Biochemist: The target is a Regulator of G-protein signaling 1-like protein from octopus, and the binder is an antibody Fv. I mark its chains H: and L:, and number each one sequentially from its first residue.

Target sequence: MANPKSWGQSFEFLIRSEDGVKLFKQYLKSQFCDENLDFWLAVENFRDNVDDDELAKQAGIIVKTYVSKKATRAVNLKAPNRERTVKAVEANAHRNVFDDAQKEIYDFMQRDPYVRFLKSEQYANACA

Starting design: VH: EVQLVQSGPELKKPGASVKVSCKASGYDFTNDFINWVRQAPGQGLEWMGWIYEAISKPTYADDFKGRFVFSLDTSVSTAYLQISSLKAEDTAVYYCERVIIGVNWGQGTLVTVSS VL: DIQVTQSPSSLSASVGDRVTITCITSTDIGNFLNWYQQKPGKVPKLLISGADYLEPGVPSRFSGSGSGTDFTLTISSLQPEDVATYYCLQLYSVPETFGQGTKVEIK

Folding the sequences together gives this model.
């Protein structure tokens, strides 16, 4: 049986639970701000599942979607890290190119929407 | 600073009841859980279940469904464990633990059941 | 229910020794494993959450590793104050399950 209590014990437990991520995404969609979670998940997939010869293409898609100033679903990334990430992708889109950006977004979600999620009706219903 | 202070030791006869208290200070019961953990003398830790503070909803491990009841009194920020029809094998230290906003353990309450 | 098997059940080592304690789970629990320390006569204390995250204030000689079904707590250089019983807890699913404990003593 799923353990929603554990999702409240740490953000790591929430984001590593398939059921927890589903619920958190539903909450974030209701708040019109699920792009940070989607970016985080895209970087996980990029690091773990993308073949070496596809890295440049897939990195470009991630930058265009989430990271550049003109991104269609721009994430809450501060300008220095955004600029470094775009430049690093342009220079060499290696497997770890988004790691710093991903960590900043992880830390943002942990401090802000995660705290609100734990007070949400969605979380309370999962714990009921 | 958050503290969980439990009631003192209890000596009971088989068939009696006991109510262990776990008083929280430094926060209000809201979106946290109170875990209950048992430790029989010389034995390991055993998860009993929890009570979700926001709605006072208990969840029990199978071995603790029945005679064991978790409850809250939010007006005094206190969680309770009540054990009815006490048996000798209920002899143990009972701990309460808060787990979400921070990890805090109560000091434990020894319940001794003997004839 | 997820079974958690902790080994060894007890060990005795000298000050300065490297100590390892293992927990094996009956099913893949990802990183949903915590480690607790209980010194004699004291309440349990959370040492490591999520398999490898060292709680604030815990000495750096403690470390955790593993994911899935095999997990290890390591004390790189055993100190006299580390005499305790150590427990792992799986919290992936309800019911949560403690390992049996490992009693660590100084020779």
């Amino acid at each position: 049986m799923a353990n929603p209590k554990s999702w409240g014990q740490s953000f790591e437990f929430l984001i590593r639970s398939e059921d927890g991520v589903k619920l958190f995404k539903q909450y974030l969609k209701s708040q019109f701000c699920d792009e940070n979670l989607d970016f985080w998940l895209a970087v996980e997939n990029f690091r773990d599942n993308v073949d070496d010869d596809e890295l440049a293409k897939q990195a470009g898609i991630i930058v265009k979607t989430y990271v550049s100033k003109k991104a269609t679903r721009a994430v809450n990334l501060k300008a220095p890290n955004r600029e470094r990430t775009v430049k690093a992708v342009e220079a060499n889109a290696h497997r770890n190119v988004f790691d710093d950006a991903q960590k900043e977004i992880y830390d943002f979600m942990q401090r802000d929407p995660y705290v609100r999620f734990l007070k949400s009706e969605q979380y309370a219903n999962a714990c009921a | 600073e958050v503290q969980l202070v439990q009631s003192g030791p209890e000596l009971k006869k088989p068939g009696a009841s006991v109510k262990v208290s776990c008083k929280a200070s430094g926060y209000d019961f809201t979106n946290d859980f109170i875990n209950w953990v048992r430790q029989a003398p010389g034995q390991g830790l055993e998860w009993m279940g929890w009570i979700y503070e926001a709605i006072s909803k208990p969840t029990y491990a199978d071995d603790f469904k029945g005679r064991f009841v978790f409850s809250l009194d939010t007006s005094v920020s206190t969680a309770y464990l009540q054990i009815s029809s006490l048996k000798a094998e209920d002899t143990a230290v009972y701990y309460c633990e808060r787990v979400i906003i921070g990890v805090n353990w109560g000091q434990g309450t020894l319940v001794t059941v003997s004839s | 229910d997820i079974q958690v098997t902790q080994s060894p059940s007890s060990l005795s080592a000298s000050v300065g020794d490297r100590v390892t304690i293992t927990c094996i789970t009956s099913t893949d629990i990802g990183n949903f494993l915590n480690w607790y320390q209980q010194k004699p006569g004291k309440v349990p204390k959370l040492l490591i959450s999520g398999a490898d995250y060292l709680e604030p204030g815990v000495p750096s000689r403690f470390s955790g590793s593993g994911s899935g079904t095999d997990f290890t707590l390591t004390i790189s250089s055993l100190q006299p104050e580390d005499v305790a019983t150590y427990y792992c807890l799986q919290l992936y699913s309800v019911p949560e399950t403690f390992g049996q404990g490992t009693k660590v003593e100084i020779k």

Structural biologist: Every structure and ranking we discuss comes out of a structure prediction model; no experiment has tested any of them.

Biochemist: The first mutant carries two light-chain substitutions, L:N31I in CDR-L1 and L:Y53E in CDR-L2. How does it compare with the starting design?

Structural biologist: It ranks better, so both substitutions are carried into the reference. In the starting design, L:Asn31 hydrogen-bonds to target Glu12. L:Ile31 gives that up and instead lies against target Phe13 and Arg16. Swapping a polar contact for a greasy one beside an aromatic ring may well help. Position L:53 has no steady target contact before or after, so its share of the gain can't be read from the model.

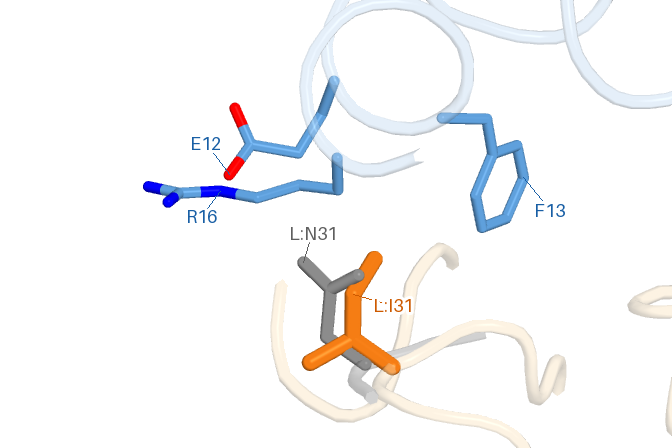
Close-up of L:N31I with target residues Glu12, Phe13 and Arg16; the old side chain is gray, the new one orange and the target's residues blue. Each close-up shows one of several predicted models, with close polar atoms joined by dashes; some don't hold up in repeat predictions, and the text doesn't count them.

Biochemist: Next is L:G50M in CDR-L2, which puts a long, flexible side chain where there was none.

Structural biologist: This substitution is predicted to be highly damaging, and the reference stays as it was. L:Gly50 only grazes target Phe13, whereas L:Met50 makes real contact with both Glu12 and Phe13. The cost appears next door: L:Ile31 loses its packing on Phe13 and Arg16. Probably the bulkier side chain competes for space that L:Ile31 was using.

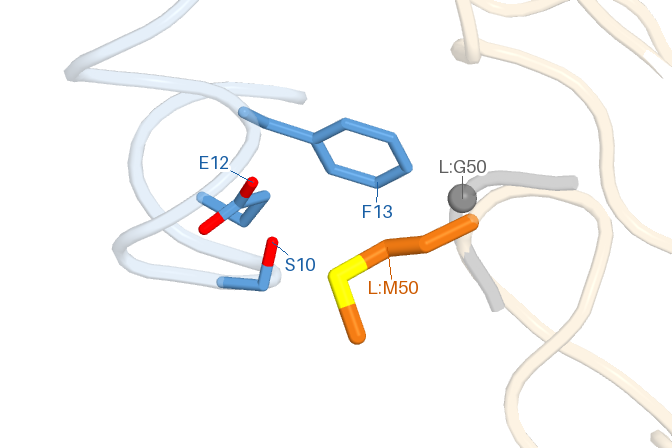
Close-up of L:G50M with target residues Ser10, Glu12 and Phe13.

Biochemist: Then L:I31Q, back at the CDR-L1 position that changed in the first mutant. Does a polar side chain serve there?

Structural biologist: Predicted affinity decreases, and L:Ile31 stays. L:Gln31 still packs on target Arg16 and adds a hydrogen bond to it, but contact with Phe13 is gone. Here the substitution stands alone, so the comparison is clean. The likely reason is that a polar amide is a poorer partner for the Phe13 ring than a hydrophobic side chain, and the new hydrogen bond doesn't make up for it.

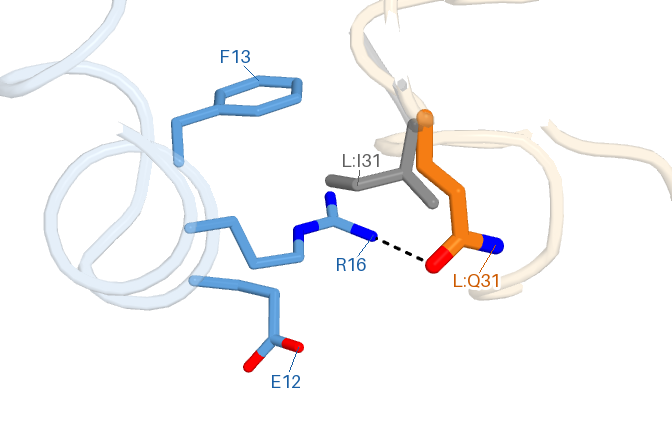
Close-up of L:I31Q with target residues Glu12, Phe13 and Arg16.

Biochemist: On the heavy chain, H:E53V replaces an acid in CDR-H2 with a small hydrophobic residue.

Structural biologist: The modelled interface improves, and H:Val53 joins the reference. Yet neither H:Glu53 nor H:Val53 steadily touches the target. Around it, H:Tyr52 gains packing on target Ala124 and Cys127, and H:Lys57 gains packing on Ala128. Against that, H:Ile55 loses Cys127 and L:Leu91 loses a backbone hydrogen bond to Ser6. The effect looks indirect, and these contacts don't settle its cause.

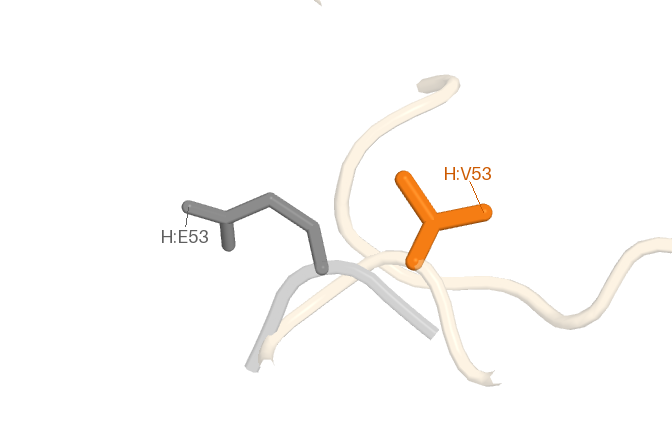
Close-up of H:E53V, with no target residue near enough to be drawn.

Biochemist: The next mutant makes four substitutions at once: H:Y52S and H:I55L in CDR-H2, L:S49K in the light-chain framework, and L:E96R in CDR-L3.

Structural biologist: It ranks far worse, and none of the four is kept. The model no longer places the binder with confidence, so there are no new contacts to interpret. In the reference, H:Tyr52 packs on target Ala124 and Cys127, H:Ile55 packs on Ala128, and L:Ser49 merely grazes Phe13. L:Glu96 hydrogen-bonds to Asn3 and forms a salt bridge with Lys5. Arginine there would set positive charge against positive charge, a plausible contributor, though the four effects can't be separated.

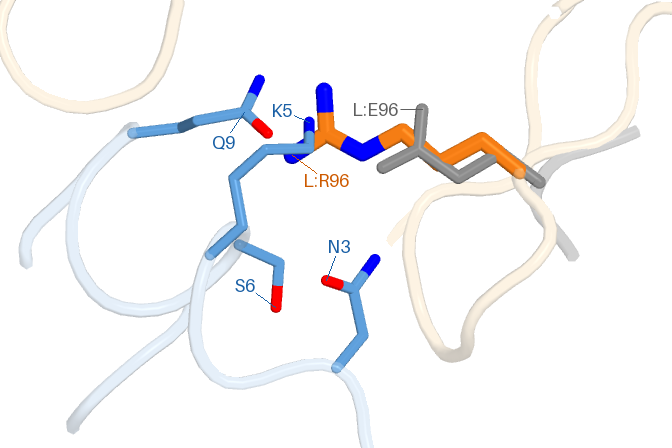
Close-up of L:E96R, laid onto the earlier design's pose, with target residues Asn3, Lys5, Ser6 and Gln9.

Biochemist: Two of those heavy-chain positions return in a smaller set, H:Y52E with H:I55V.

Structural biologist: Again predicted affinity falls sharply, and the reference is unchanged. The model finds no trustworthy placement for this mutant either. What is at stake is the packing of H:Tyr52 on target Ala124 and Cys127, and of H:Ile55 on Ala128. A charged glutamate is a poor substitute for an aromatic ring against such largely nonpolar neighbors, whereas valine is a mild change from isoleucine. That makes H:Y52E the likelier culprit, but no mutant tests it alone.

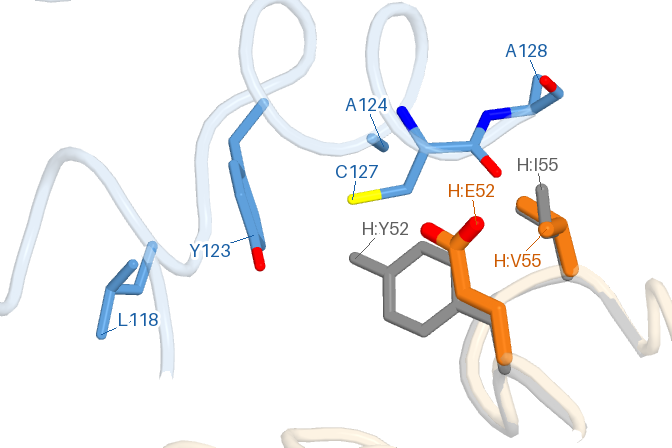
Close-up of H:Y52E and H:I55V, laid onto the earlier design's pose, with target residues Leu118, Tyr123, Ala124, Cys127 and Ala128.

Biochemist: Another set of four: H:A54V in CDR-H2, H:I101L in CDR-H3, L:N34L in CDR-L1 and L:S93V in CDR-L3. All end in a hydrophobic residue.

Structural biologist: The mutant ranks better, and all four enter the reference. H:Ile101 barely meets target Leu118; H:Leu101 packs on Tyr114, Val115 and Leu118, with a backbone-to-backbone hydrogen bond to Gly8. L:Leu34 now packs on Phe13 and L:Val93 on Met1, where their predecessors only brushed the target. H:Val54 just grazes Ala124. Elsewhere, the side chain of H:Asn31 gains a hydrogen bond to the backbone of Leu118. Added nonpolar contact is a reasonable explanation for the set, but no single substitution can claim the credit.

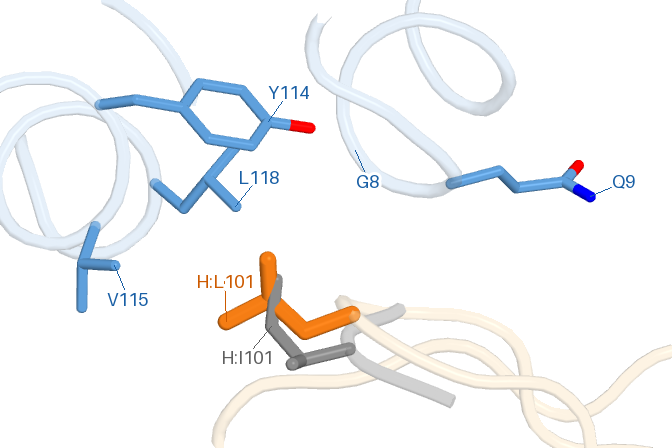
Close-up of H:I101L with target residues Gly8, Gln9, Tyr114, Val115 and Leu118.

Biochemist: L:S49Q revisits the framework position, this time by itself and without a charge.

Structural biologist: It is predicted to be tolerated, ranking about level with the reference, which keeps L:Ser49. The serine lightly touches target Ser10 and Phe13; the glutamine does the same and also reaches Gln9, just as lightly. With such faint contact on either side, a neutral result is unsurprising.

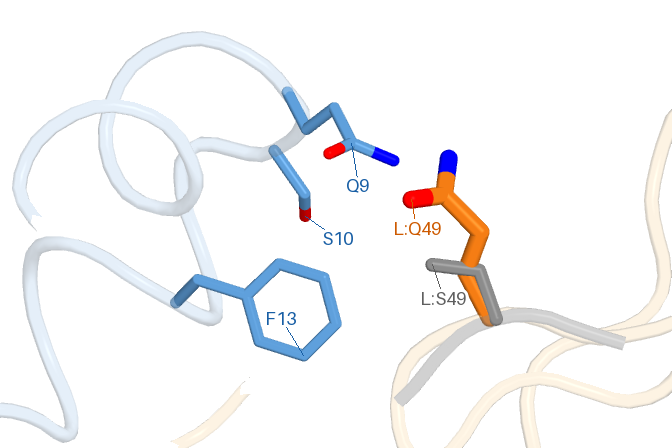
Close-up of L:S49Q with target residues Gln9, Ser10 and Phe13.

Biochemist: L:L33I, in CDR-L1, trades one branched hydrophobic residue for another.

Structural biologist: Predicted affinity is essentially unchanged, and L:Leu33 remains. Both residues only skim target Phe13. They are also alike in size and greasiness, so little at the interface should differ.

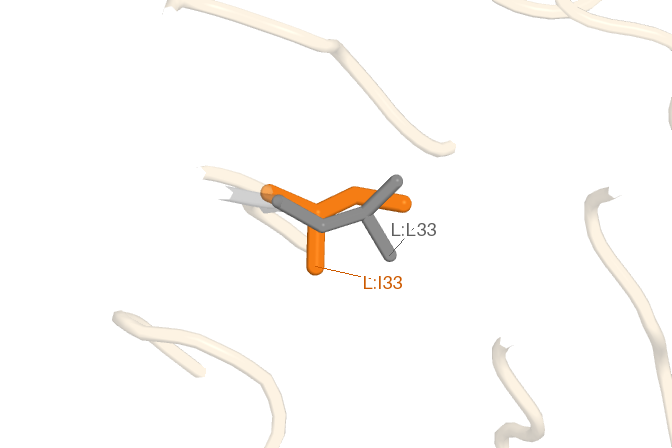
Close-up of L:L33I, with no target residue near enough to be drawn.

Biochemist: Now a pair from the two third loops: H:I100N in CDR-H3 and L:E96L in CDR-L3.

Structural biologist: The pair is predicted to be severely damaging, so neither is adopted. Confidence in the binding pose disappears. In the reference, H:Ile100 packs on target Gly8, while L:Glu96 holds Asn3 by a hydrogen bond and Lys5 by a salt bridge. Leucine can form neither of those polar links, which probably hurts. How much H:I100N adds is unresolved.

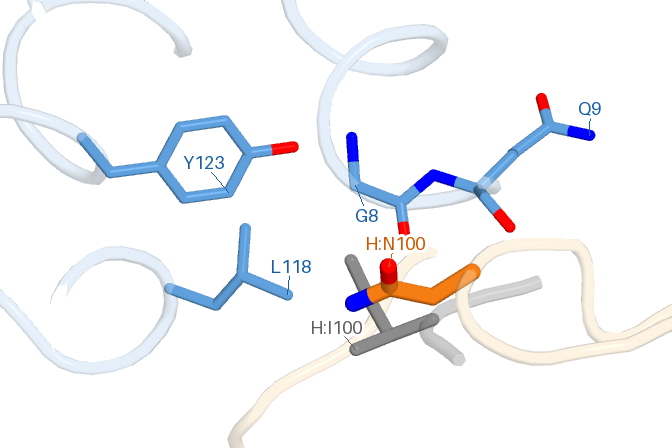
Close-up of H:I100N, laid onto the earlier design's pose, with target residues Gly8, Gln9, Leu118 and Tyr123.

Biochemist: And two large aromatics in the light chain, L:I31W with L:S49F?

Structural biologist: The modelled interface deteriorates badly, and the reference stands. L:Trp31 keeps target Arg16 but loses Phe13, the same loss seen with L:I31Q. L:Phe49 packs on Ser10 instead of just grazing it. A plausible reading is that tryptophan is too big to settle where isoleucine does, though L:S49F may share the blame.

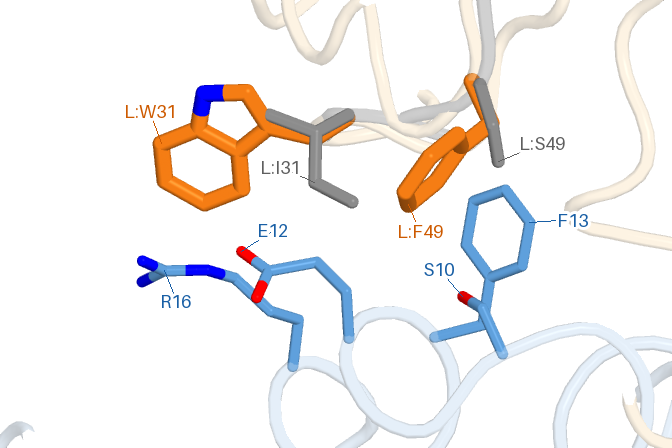
Close-up of L:I31W and L:S49F with target residues Ser10, Glu12, Phe13 and Arg16.

Biochemist: The following mutant has four substitutions: H:F33E in CDR-H1, H:Y52W and H:K57M in CDR-H2, and L:V93M in CDR-L3.

Structural biologist: It ranks far below the reference, and all four are dropped. Once more the model offers no reliable pose. H:Phe33 normally packs on target Lys5, Tyr123 and Cys127, and H:Tyr52 on Ala124 and Cys127. H:Lys57 packs on Ala128 and hydrogen-bonds to its backbone, and L:Val93 packs on Met1. Methionine can't replace that lysine hydrogen bond, and glutamate gives up an aromatic surface. Either could matter; the combination doesn't say which dominates.

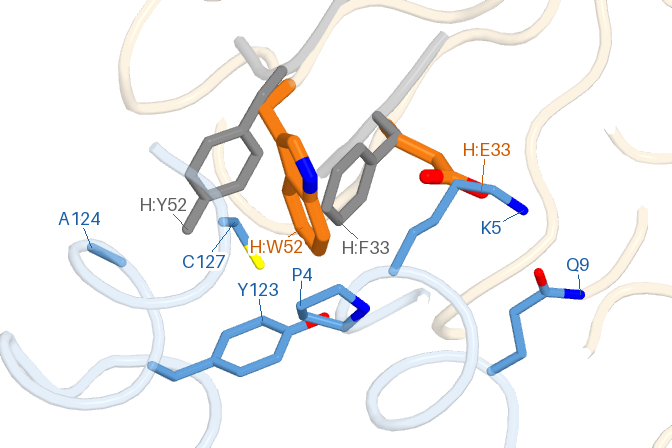
Close-up of H:Y52W and H:F33E, laid onto the earlier design's pose, with target residues Pro4, Lys5, Gln9, Tyr123, Ala124 and Cys127.

Biochemist: Back in CDR-L1, L:F32S comes together with L:L34W.

Structural biologist: Predicted affinity is much lower, and the reference holds. No dependable pose emerges. L:Phe32 packs on target Ser6, Phe13 and Arg16, and L:Leu34 on Phe13. Serine is too small and polar to cover what the phenylalanine covers, a likely part of the loss, although L:L34W is not tested separately.

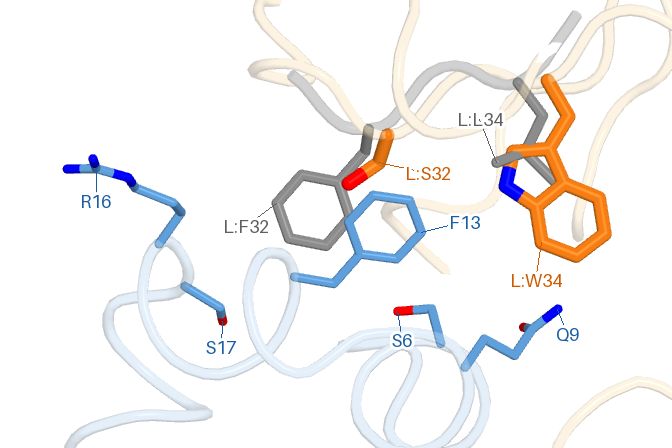
Close-up of L:F32S and L:L34W with target residues Ser6, Gln9, Phe13, Arg16 and Ser17.

Biochemist: L:F32L keeps that position hydrophobic, and it is paired with L:G50Q in CDR-L2.

Structural biologist: This mutant also ranks far worse, and neither substitution is retained. L:Leu32 holds target Phe13 but releases Ser6 and Arg16. L:Gln50 gains a hydrogen bond to Ser10 and packing on Glu12 and Phe13. Across the interface, H:Asn31, H:Lys57 and H:Leu101 lose their hydrogen bonds to Leu118, Ala128 and Gly8. The smaller, non-aromatic L:Leu32 probably covers less surface, but the two substitutions can't be untangled.

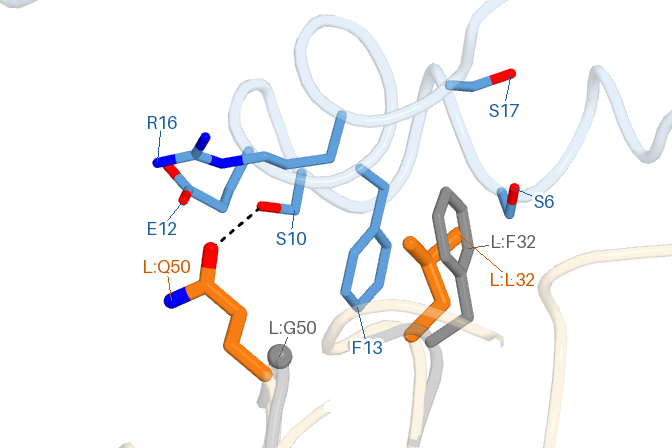
Close-up of L:F32L and L:G50Q with target residues Ser6, Ser10, Glu12, Phe13, Arg16 and Ser17.

Biochemist: Last, two hydrophobic swaps in the heavy chain, H:F33V in CDR-H1 and H:I100L in CDR-H3.

Structural biologist: The mutant ranks worse, so the reference is kept. H:Val33 still packs on target Lys5 but no longer on Tyr123 or Cys127, as might be expected of a smaller side chain. H:Leu100 keeps Gly8. The same three heavy-chain hydrogen bonds, to Leu118, Ala128 and Gly8, are lost here too. The shrinkage at H:33 is the more visible change, not a proven cause.

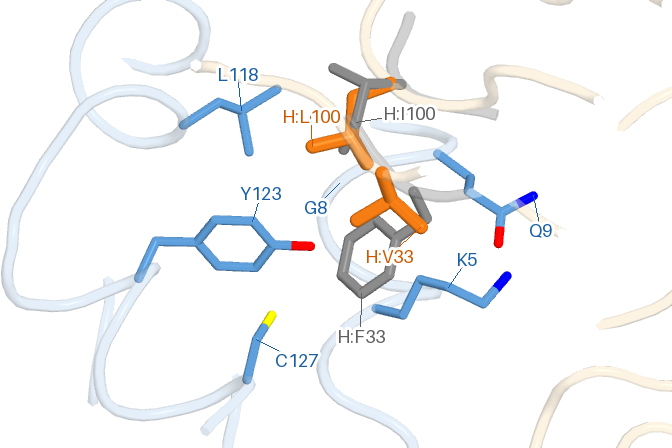
Close-up of H:I100L and H:F33V with target residues Lys5, Gly8, Gln9, Leu118, Tyr123 and Cys127.

Biochemist: So which design finishes on top, and what does it carry?

Structural biologist: The one with L:N31I, L:Y53E, H:E53V, H:A54V, H:I101L, L:N34L and L:S93V. It ranks far better than the starting design, with a confidently modelled interface.

Final design: VH: EVQLVQSGPELKKPGASVKVSCKASGYDFTNDFINWVRQAPGQGLEWMGWIYVVISKPTYADDFKGRFVFSLDTSVSTAYLQISSLKAEDTAVYYCERVILGVNWGQGTLVTVSS VL: DIQVTQSPSSLSASVGDRVTITCITSTDIGIFLLWYQQKPGKVPKLLISGADELEPGVPSRFSGSGSGTDFTLTISSLQPEDVATYYCLQLYVVPETFGQGTKVEIK

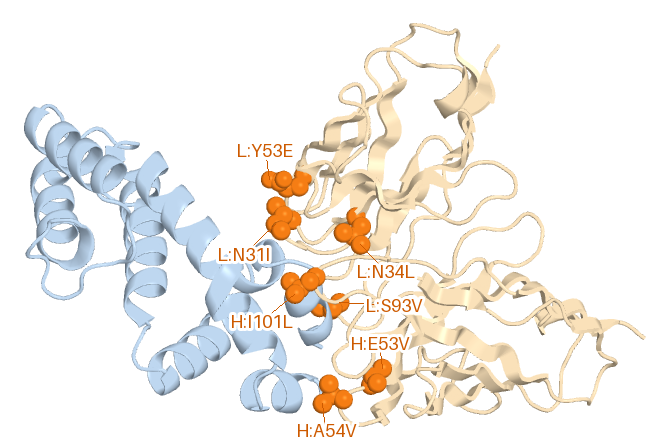
The whole final complex, with the target pale blue, the binder pale orange, and the side chains that differ from the start as orange spheres.

Biochemist: What, then, does this target want from a binder?

Structural biologist: The predictions favor a mostly hydrophobic interface pinned by a few polar links. Around target Phe13, they favor a mid-sized hydrophobic residue at L:31: isoleucine beats glutamine in a clean comparison, and tryptophan fares badly in company. Keep phenylalanine at L:32, since both mutants that replace it fail, though each carries a second change. Leucine at L:34 fits the same patch. Leave L:50 as glycine: methionine alone is very damaging there, and glutamine does no better in its pair.

On the heavy chain, keep aromatics at H:33 and H:52, facing Lys5, Tyr123, Ala124 and Cys127. Every mutant altering them ranks worse, always alongside other changes; even tryptophan at H:52 comes in a failing set. Leucine at H:101 suits Tyr114, Val115 and Leu118, within a set that improves together.

For polar links, keep an acid at L:96 for Lys5 and Asn3, and lysine at H:57 for the backbone of Ala128; the evidence for both comes from combined mutants. L:33 and L:49 leave more freedom, at least for isoleucine and glutamine respectively. Above all, avoid charge or lost bulk in the hydrophobic patches, reversed charge opposite Lys5, and oversized side chains beside Phe13. An extra contact isn't automatically a gain: L:Met50 makes new ones and still ranks far worse.